# Reading a minibinder interface, mutation by mutation

Our target is a DUF1987 domain-containing protein from a Bacteroidota bacterium, or possibly one domain of it: MEALIIDPTRTTPLIHLDPDNGRLELSGISRPEDVRTFYYPVLEWISRFADELETSASLYTSDNPLTLNLRFTYFNSSSAKFLFDILSSFNEIHLSGIPVRVNWMYNEEDEDVYEAGKELSEMLEMPFEYMAVP

Our starting design is a helical minibinder of 64 residues: MSENEEARDFLRFVQAAARRKGIDDVEEFYSEAGEELYEDFEEFLEERSEDEIREFFDEEERRR

Predicted structure:
């Protein structure tokens, strides 16, 4: 499957979705001018990836799960909806029987980012691994 | 006051809205009404002072 790679800007995050190289990452700052235009290609990519997992699911085990890395320094409320949808898509993959791990990385001084991760985890009933970064 | 306070408060606002409607499935609630909830949250913020917003979320925390 072709990777989706979007370089970061001052208002949009880095998107690096490349499962062949073991990298699924969203990071940085998210306050897009048009949040739908930015995130819909990401959601469409994830939908296609989920379909392809029917033929490649055996690559992922409890010891080597499908791993999503999230390292936001800021995201606004409109971005939160799309982040919720992204995580919901990975939760559906997990509920289908594929081991999934979500790493929620945050600057250790940003308690609000940590707490936002906890709120998303509660809303989705999906556990995250929380990782403070100096 | 961090730049990320608003996103956290929005997610708490969504959960509070579900709780007040007696809705157990927050994921389905948010998926169906997400954009309306964003507009409701913006109105909620426009109508309230910082002290009133803090008091609202303090009260909601006690209800969890």
């Amino acid at each position: 499957m072709e990777a989706l790679i979007i370089d970061p800007t001052r208002t949009t995050p880095l998107i690096h979705l490349d499962p062949d190289n073991g990298r699924l990452e969203l990071s940085g700052i998210s306050r897009p001018e048009d949040v739908r235009t930015f995130y819909y290609p990401v959601l469409e990519w994830i939908s296609r990836f989920a379909d392809e997992l029917e033929t490649s699911a055996s690559l992922y085990t409890s010891d080597n799960p499908l791993t999503l890395n999230l390292r936001f320094t800021y995201f606004n409320s409109s971005s939160a909806k799309f982040l919720f949808d992204i995580l919901s898509s990975f939760n559906e993959i997990h509920l289908s029987g594929i081991p999934v791990r979500v790493n929620w990385m945050y600057n250790e001084e940003d308690e609000d980012v940590y707490e936002a991760g906890k709120e998303l985890s509660e809303m989705l009933e999906m556990p995250f691994e929380y990782m403070a970064v100096p | 006051m961090s730049e990320n306070e608003e996103a956290r408060d929005f997610l708490r606002f969504v959960q509070a809205a579900a709780r007040r409607k007696g809705i157990d499935d927050v994921e389905e609630f948010y998926s169906e009404a997400g954009e309306e909830l964003y507009e409701d949250f913006e109105e909620f913020l426009e109508e309230r002072s910082e002290d009133e917003i803090r008091e609202f979320f303090d009260e909601e925390e006690r209800r969890r």

Let's look at the site. The binder's first helix runs past target Y74 and F75 and along an acidic helix carrying D112, E115, E119 and M123. Its second helix faces target S77, S78, K81 and F84, with target R36 and S88 at the edges.

Every structure here is computed, and every verdict on binding reflects the predicted quality of an interface, with no experiment behind it. A script chooses the mutations, and we compare each mutant with the best design so far, which we call the template. Mutated positions always belong to the binder.

## 1. Position 27

We begin with E to L at position 27, in the second helix. The glutamate rests against target F84 and L124 and hydrogen-bonds to target S88.

Predicted affinity falls, so we keep the template. The mutant has no reliable bound structure to inspect. Leucine might seem suited to those hydrophobic neighbours, but this edge of the site may prefer a side chain with a polar tip.

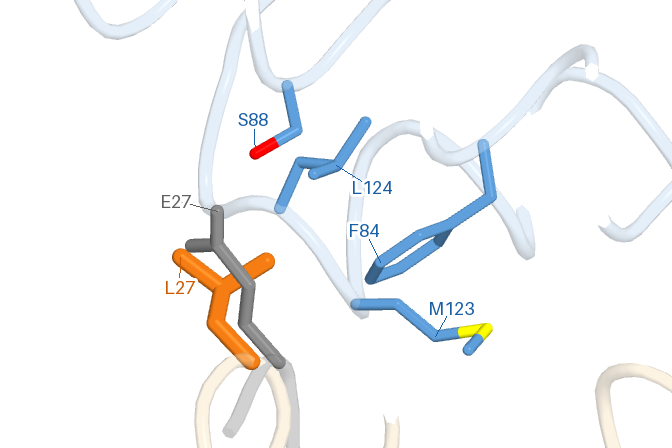
E to L at binder position 27 near F84, S88 and L124, with the old side chain gray, the new one orange and target residues blue. The close-ups each come from a single predicted structure, whose polar contacts are dashed; only those that persist from model to model count as bonds in the text.

## 2. Position 6

Next is E to Y at position 6, in the first helix, where the glutamate only grazes target S77.

The mutation is predicted to be neutral, and the template stays. The ring does settle against S77, but a peripheral contact with a small polar residue probably offers little.

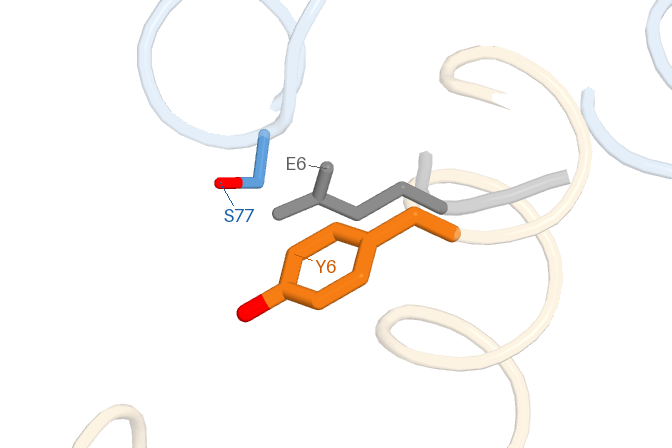
E to Y at binder position 6, beside target S77.

## 3. Positions 7 and 8

Now we combine A to E at position 7 with R to Q at position 8. The alanine sits against target F75. The arginine forms salt bridges with target D112 and E115 and touches A116.

The pair is predicted to be strongly deleterious, with no dependable docking. Pushing a charge toward a phenylalanine could be costly, as could removing a positive charge from an acidic surface. We can't separate the two.

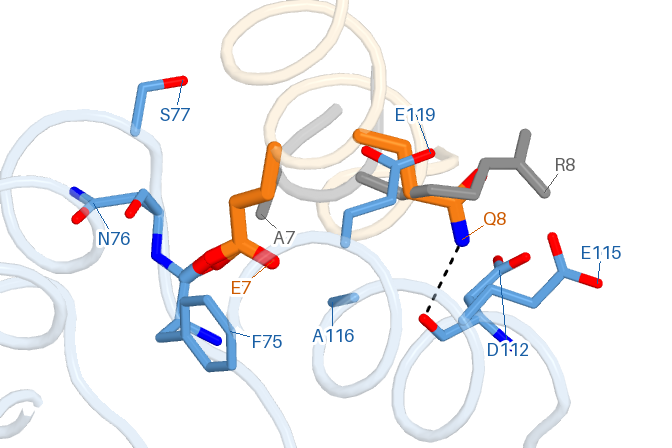
A to E at binder position 7 and R to Q at 8, with target F75, D112, E115 and A116.

## 4. Position 11

Consider L to V at position 11. This first-helix leucine nestles among target A116, E119, L120 and M123.

Predicted affinity falls sharply, and the model cannot place the binder with confidence. Valine is shorter and branches next to the backbone, so it probably leaves this largely hydrophobic hollow underfilled.

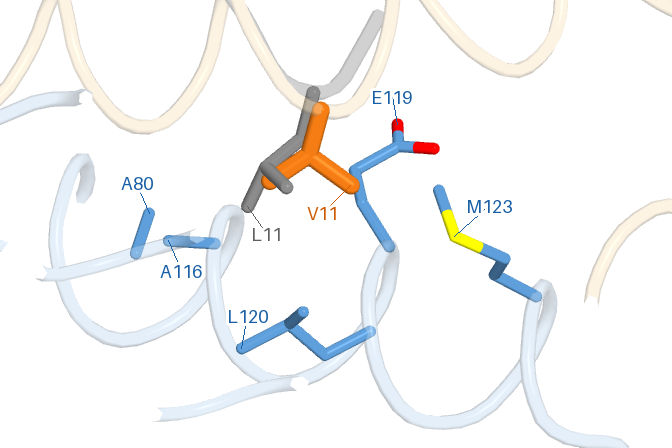
L to V at binder position 11, among target A116, E119, L120 and M123.

## 5. Positions 10 and 12

Here we have F to A at position 10 and R to W at position 12. The phenylalanine covers target S77, while the arginine pairs with target E115 and E119.

Together they are predicted to be very harmful, leaving the binding mode uncertain. The mutant gives up both a broad packing surface and a complementary charge, and either loss could be responsible.

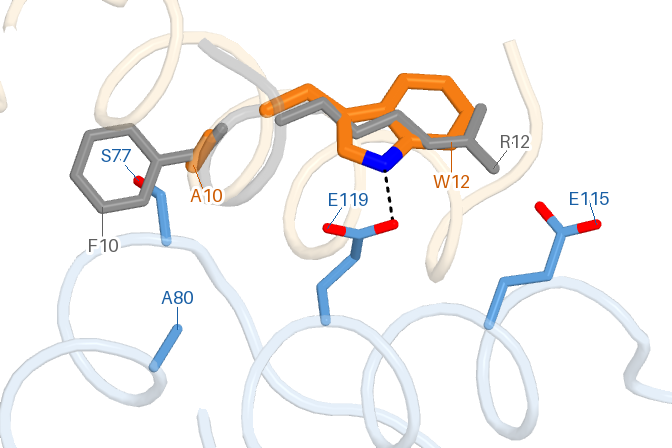
F to A at binder position 10 and R to W at 12, with target S77, E115 and E119.

## 6. Positions 12 and 64

This mutant carries R to E at position 12 and R to Y at position 64, the binder's last residue. R12 forms salt bridges with target E115 and E119, and R64 with target E119 and E122.

We see a large fall in predicted affinity and no trustworthy complex. Removing these positive charges and adding a negative one plausibly turns attraction into repulsion, though each mutation's share is unknown.

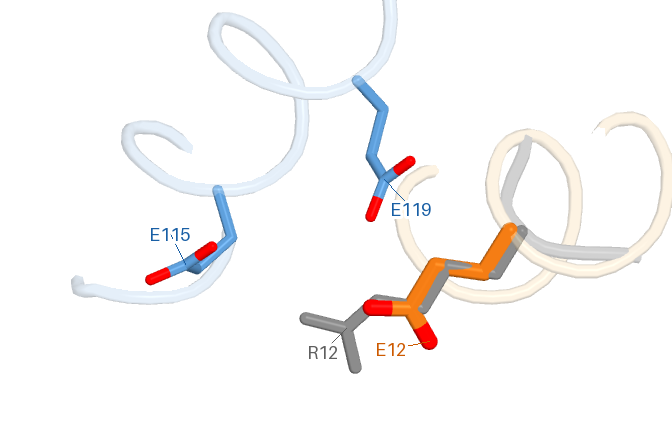
R to E at binder position 12, facing target E115 and E119.

## 7. Position 11

What about L to M at position 11? The leucine, remember, contacts target A116, E119, L120 and M123.

Methionine is predicted to be harmful, and the binder's placement is unresolved. Since it is hydrophobic and close to leucine in size, this result and the valine result suggest that the hollow selects for shape too.

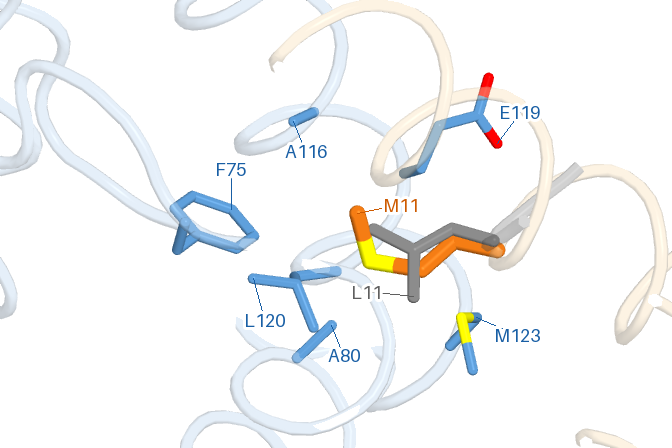
L to M at binder position 11, among target A116, E119, L120 and M123.

## 8. Position 15

One turn along the helix, we try Q to F at position 15. The glutamine hydrogen-bonds to target E119 and leans on M123.

Predicted affinity rises, and this mutant becomes the template. The ring lies across target E119, E122 and M123. Elsewhere, binder S31 meets target F84, and the backbone of binder E5 hydrogen-bonds to target D112. Covering the methionine and the carbon stems of the glutamates is probably worth more than an exposed hydrogen bond.

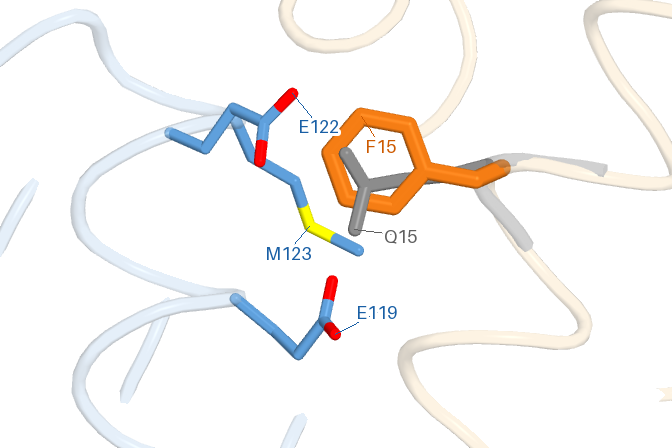
Q to F at binder position 15, with target E119, E122 and M123.

## 9. Positions 9 and 30

We now pair D to N at position 9 with Y to M at position 30. The aspartate has no lasting contact with the target. The tyrosine lies against target K81, F84 and M123 and hydrogen-bonds to the K81 backbone.

The combination is predicted to be strongly beneficial, and we carry both mutations forward. Binder M30 keeps the same packing partners without the hydrogen bond, while N9 stays off the interface. Binder Y38 reaches target K81, and binder R8 and R12 lose their salt bridges to target E115.

Flexible methionine may let the surfaces settle together, and removing a negative charge may help near this acidic target. Neither idea is tested alone.

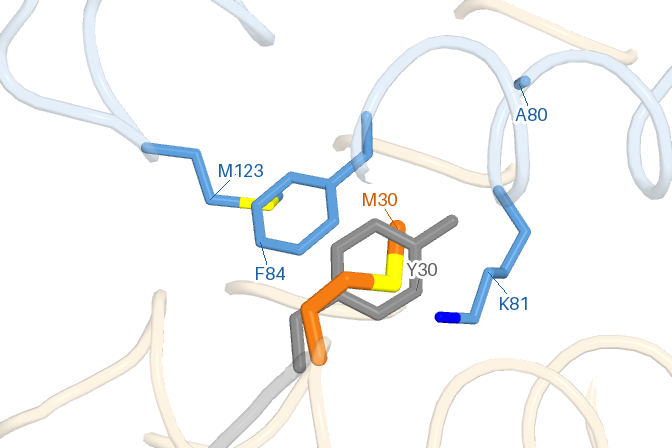
Y to M at binder position 30, with target K81, F84 and M123.

## 10. Positions 15 and 30

Take F to L at position 15 together with M to Y at position 30. The phenylalanine covers target E119, E122 and M123, and the methionine touches target K81, F84 and M123.

Predicted affinity falls a long way, so the template stands. Binder L15 retains its neighbours, but Y30 misses target M123, binder Y38 leaves target K81, and binder E27 comes near the like-charged target E92. This fits a preference for methionine at 30, although the smaller side chain at 15 could also be to blame.

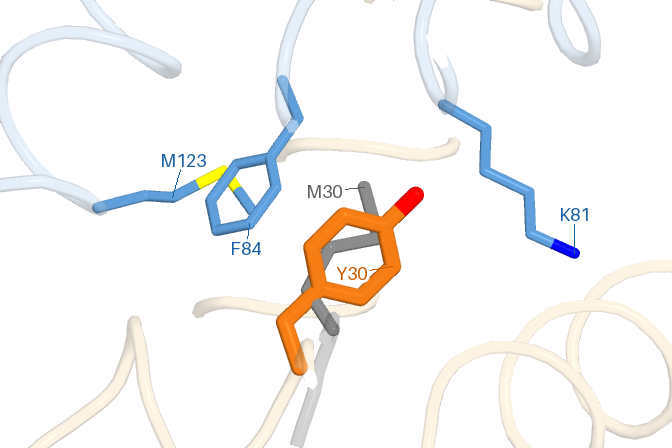
M to Y at binder position 30, with target K81, F84 and M123.

## 11. Positions 31 and 38

In the second helix, we make S to L at position 31 and Y to H at position 38. The serine just brushes target K81 and F84, and the tyrosine rests on target S78 and K81.

This pair is predicted to be helpful and joins the template. Binder L31 packs against target F84. Binder H38 fits against target S77 and S78, hydrogen-bonding to S77 and the S78 backbone, and binder E27 regains its hydrogen bond to target S88. Both mutations seem to match their surroundings, one hydrophobic and one polar, so the credit stays with the pair.

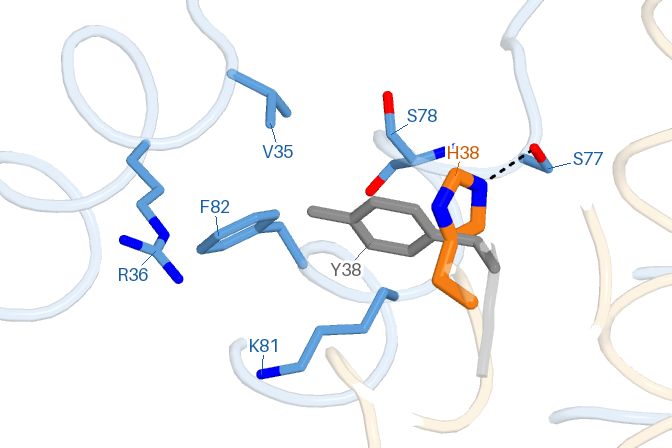
Y to H at binder position 38, with target S77, S78 and K81.

## 12. Position 31

We follow with L to M at position 31, where the leucine contacts target F84.

The swap is predicted to be harmless but brings no gain, and we keep leucine. Methionine touches the same ring, suggesting that this spot is less particular about shape than position 11.

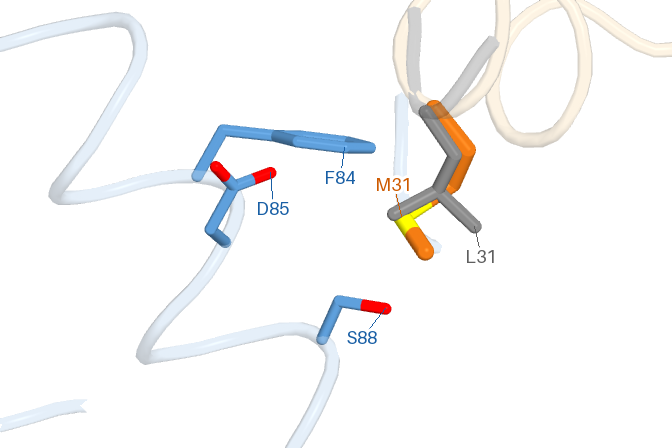
L to M at binder position 31, beside target F84.

## 13. Positions 11 and 27

Now we try L to W at position 11 and E to W at position 27. The leucine occupies the hollow by target A116, L120 and M123. The glutamate touches target F84 and L124 and hydrogen-bonds to S88.

The double mutant is predicted to be highly deleterious. Yet W11 extends to target F75 and A80, and W27 spreads to target N91, E92 and L95 while still bonding to S88. Meanwhile, binder F10 loses target S77, and binder F15 loses target E119. The added bulk may be displacing the first helix, so a wider reach need not mean a better fit.

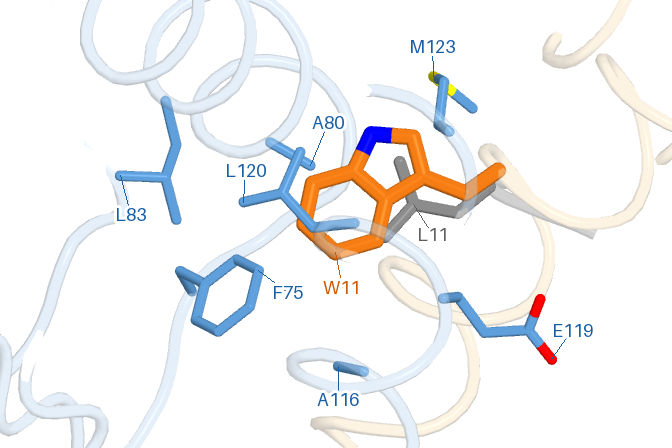
L to W at binder position 11, with target F75, A80, A116, L120 and M123.

## 14. Positions 27 and 35

Here the mutations are E to K at position 27 and E to D at position 35. Binder E27 contacts target F84, S88 and L124, while binder E35 forms a salt bridge with target R36.

Predicted affinity holds steady, and so does our template. Binder K27 keeps only target L124, while D35 pairs with both target R36 and K81. The S88 hydrogen bond therefore looks dispensable, unless the added salt bridge is masking its loss.

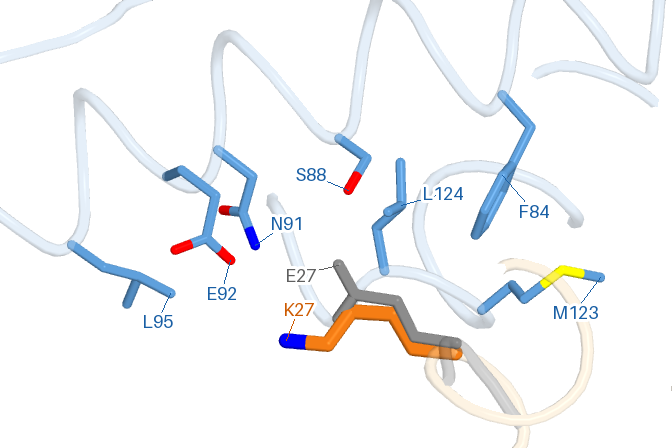
E to K at binder position 27, near target F84, S88 and L124.

## 15. Positions 7 and 10

Back in the first helix, we make A to Y at position 7 and F to E at position 10. In this template, the alanine touches target F75 and N76, and the phenylalanine touches target S77 and K81.

These are predicted to be severely harmful, and no convincing complex emerges. Tyrosine may be too large for the alanine's space, and glutamate may be a poor substitute for a packed ring. Either could suffice.

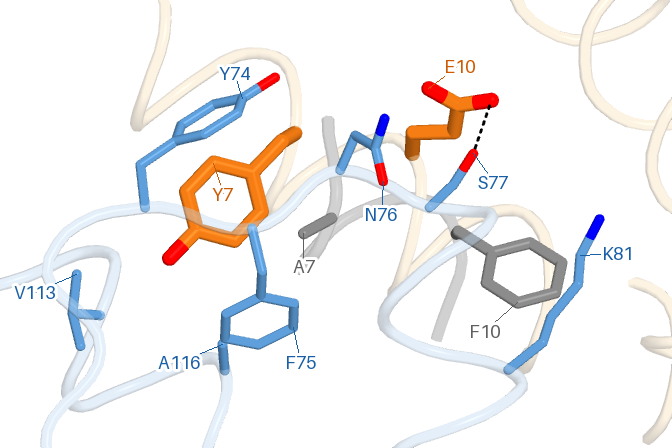
A to Y at binder position 7 and F to E at 10, with target F75, N76, S77 and K81.

## 16. Position 35

Let's look at E to Y at position 35, where the glutamate pairs with target R36.

Predicted affinity falls steeply, with no reliable bound arrangement. Aspartate was tolerated here alongside K27, so the likely requirement is a negative charge facing the target's arginine, though the ring's bulk may also matter.

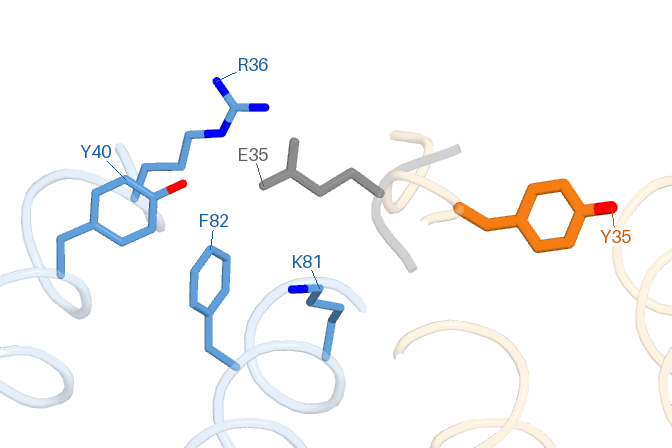
E to Y at binder position 35, laid onto the template's pose near target R36, Y40 and K81.

## 17. Positions 7 and 11

This mutant combines A to L at position 7 with L to I at position 11. The alanine lies by target F75 and N76, and the leucine by target A116, E119, L120 and M123.

The pair is predicted to be markedly deleterious. Binder L7 reaches target A80 and A116 but leaves N76, while I11 loses target M123. Binder F10 trades target K81 for A80. Extra bulk at 7 may shift the helix, and isoleucine's early branch may fit poorly, as we suspected for valine.

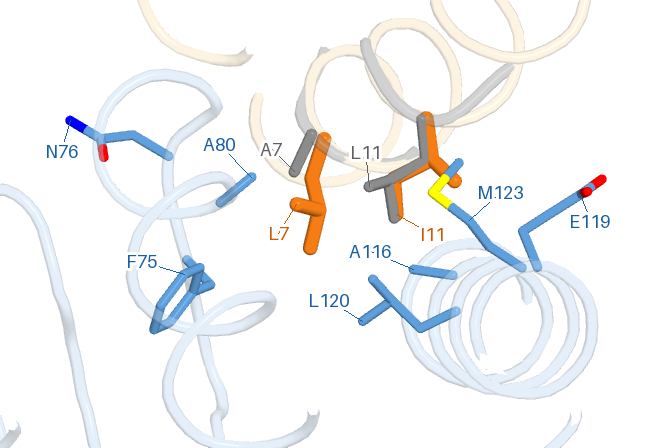
A to L at binder position 7 and L to I at 11, with target F75, A80, A116 and M123.

## 18. Positions 4 and 8

We turn to N to R at position 4 and R to N at position 8. The asparagine hydrogen-bonds to the backbone of target T73 and F75 and touches Y74 and V113. The arginine forms a salt bridge with target D112 and lies along E115.

Predicted affinity falls, and the template is unchanged. Binder R4 keeps the T73 bond and pairs with target D110, but loses F75, Y74 and V113. Binder N8 hydrogen-bonds to the backbone of target D112 and A116. These contacts, and new salt bridges elsewhere, apparently don't replace the original asparagine's close fit and the D112 charge pair.

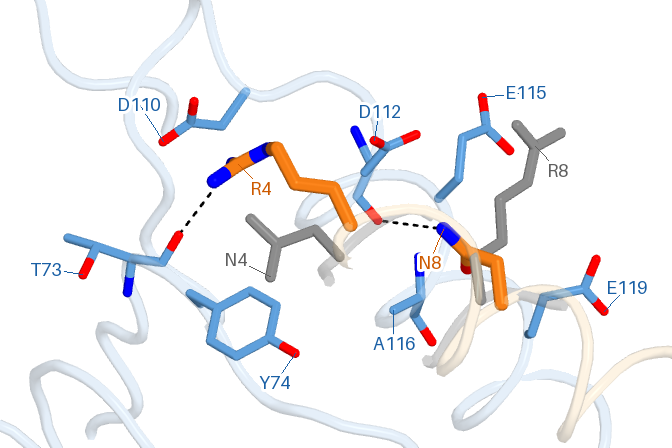
N to R at binder position 4 and R to N at 8, with target T73, Y74, D110, D112 and A116.

## What this target wants

The best design is mutant 11, with a confidently modelled interface and a predicted affinity far above the start. It carries D to N at position 9, Q to F at 15, Y to M at 30, S to L at 31 and Y to H at 38.

Its sequence is: MSENEEARNFLRFVFAAARRKGIDDVEEFMLEAGEELHEDFEEFLEERSEDEIREFFDEEERRR

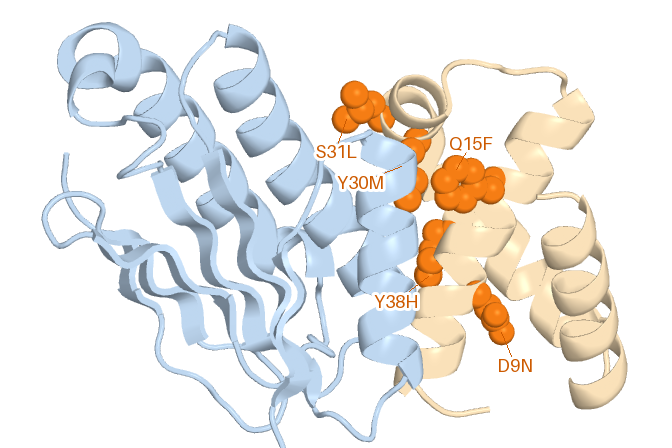
The final complex, with the target pale blue, the binder pale orange and side chains that differ from the start as orange spheres.

The predictions favor a closely fitted hydrophobic centre. That means leucine at binder position 11, beside target A116 and L120, phenylalanine at 15 over target M123, and methionine at 30 spanning target K81, F84 and M123. Leucine or methionine serves at 31. A small residue at 7 and an aromatic one at 10 also look preferable, though we see them changed only in pairs.

Around that centre, the predictions favor matched polar groups: binder N4 against the target backbone, H38 by the target serines, and an acid at 35 facing target R36. Arginines at 8, 12 and 64 suit the target's acidic helix, again on evidence from pairs. Position 27 seems to accept a long polar side chain of either charge.

What they disfavor is reshaping position 11, crowding position 7, putting a hydrophobic residue at 27, or removing the charges that complement the target. Extra contacts alone are a poor guide, and in these models a snug fit appears to count for more.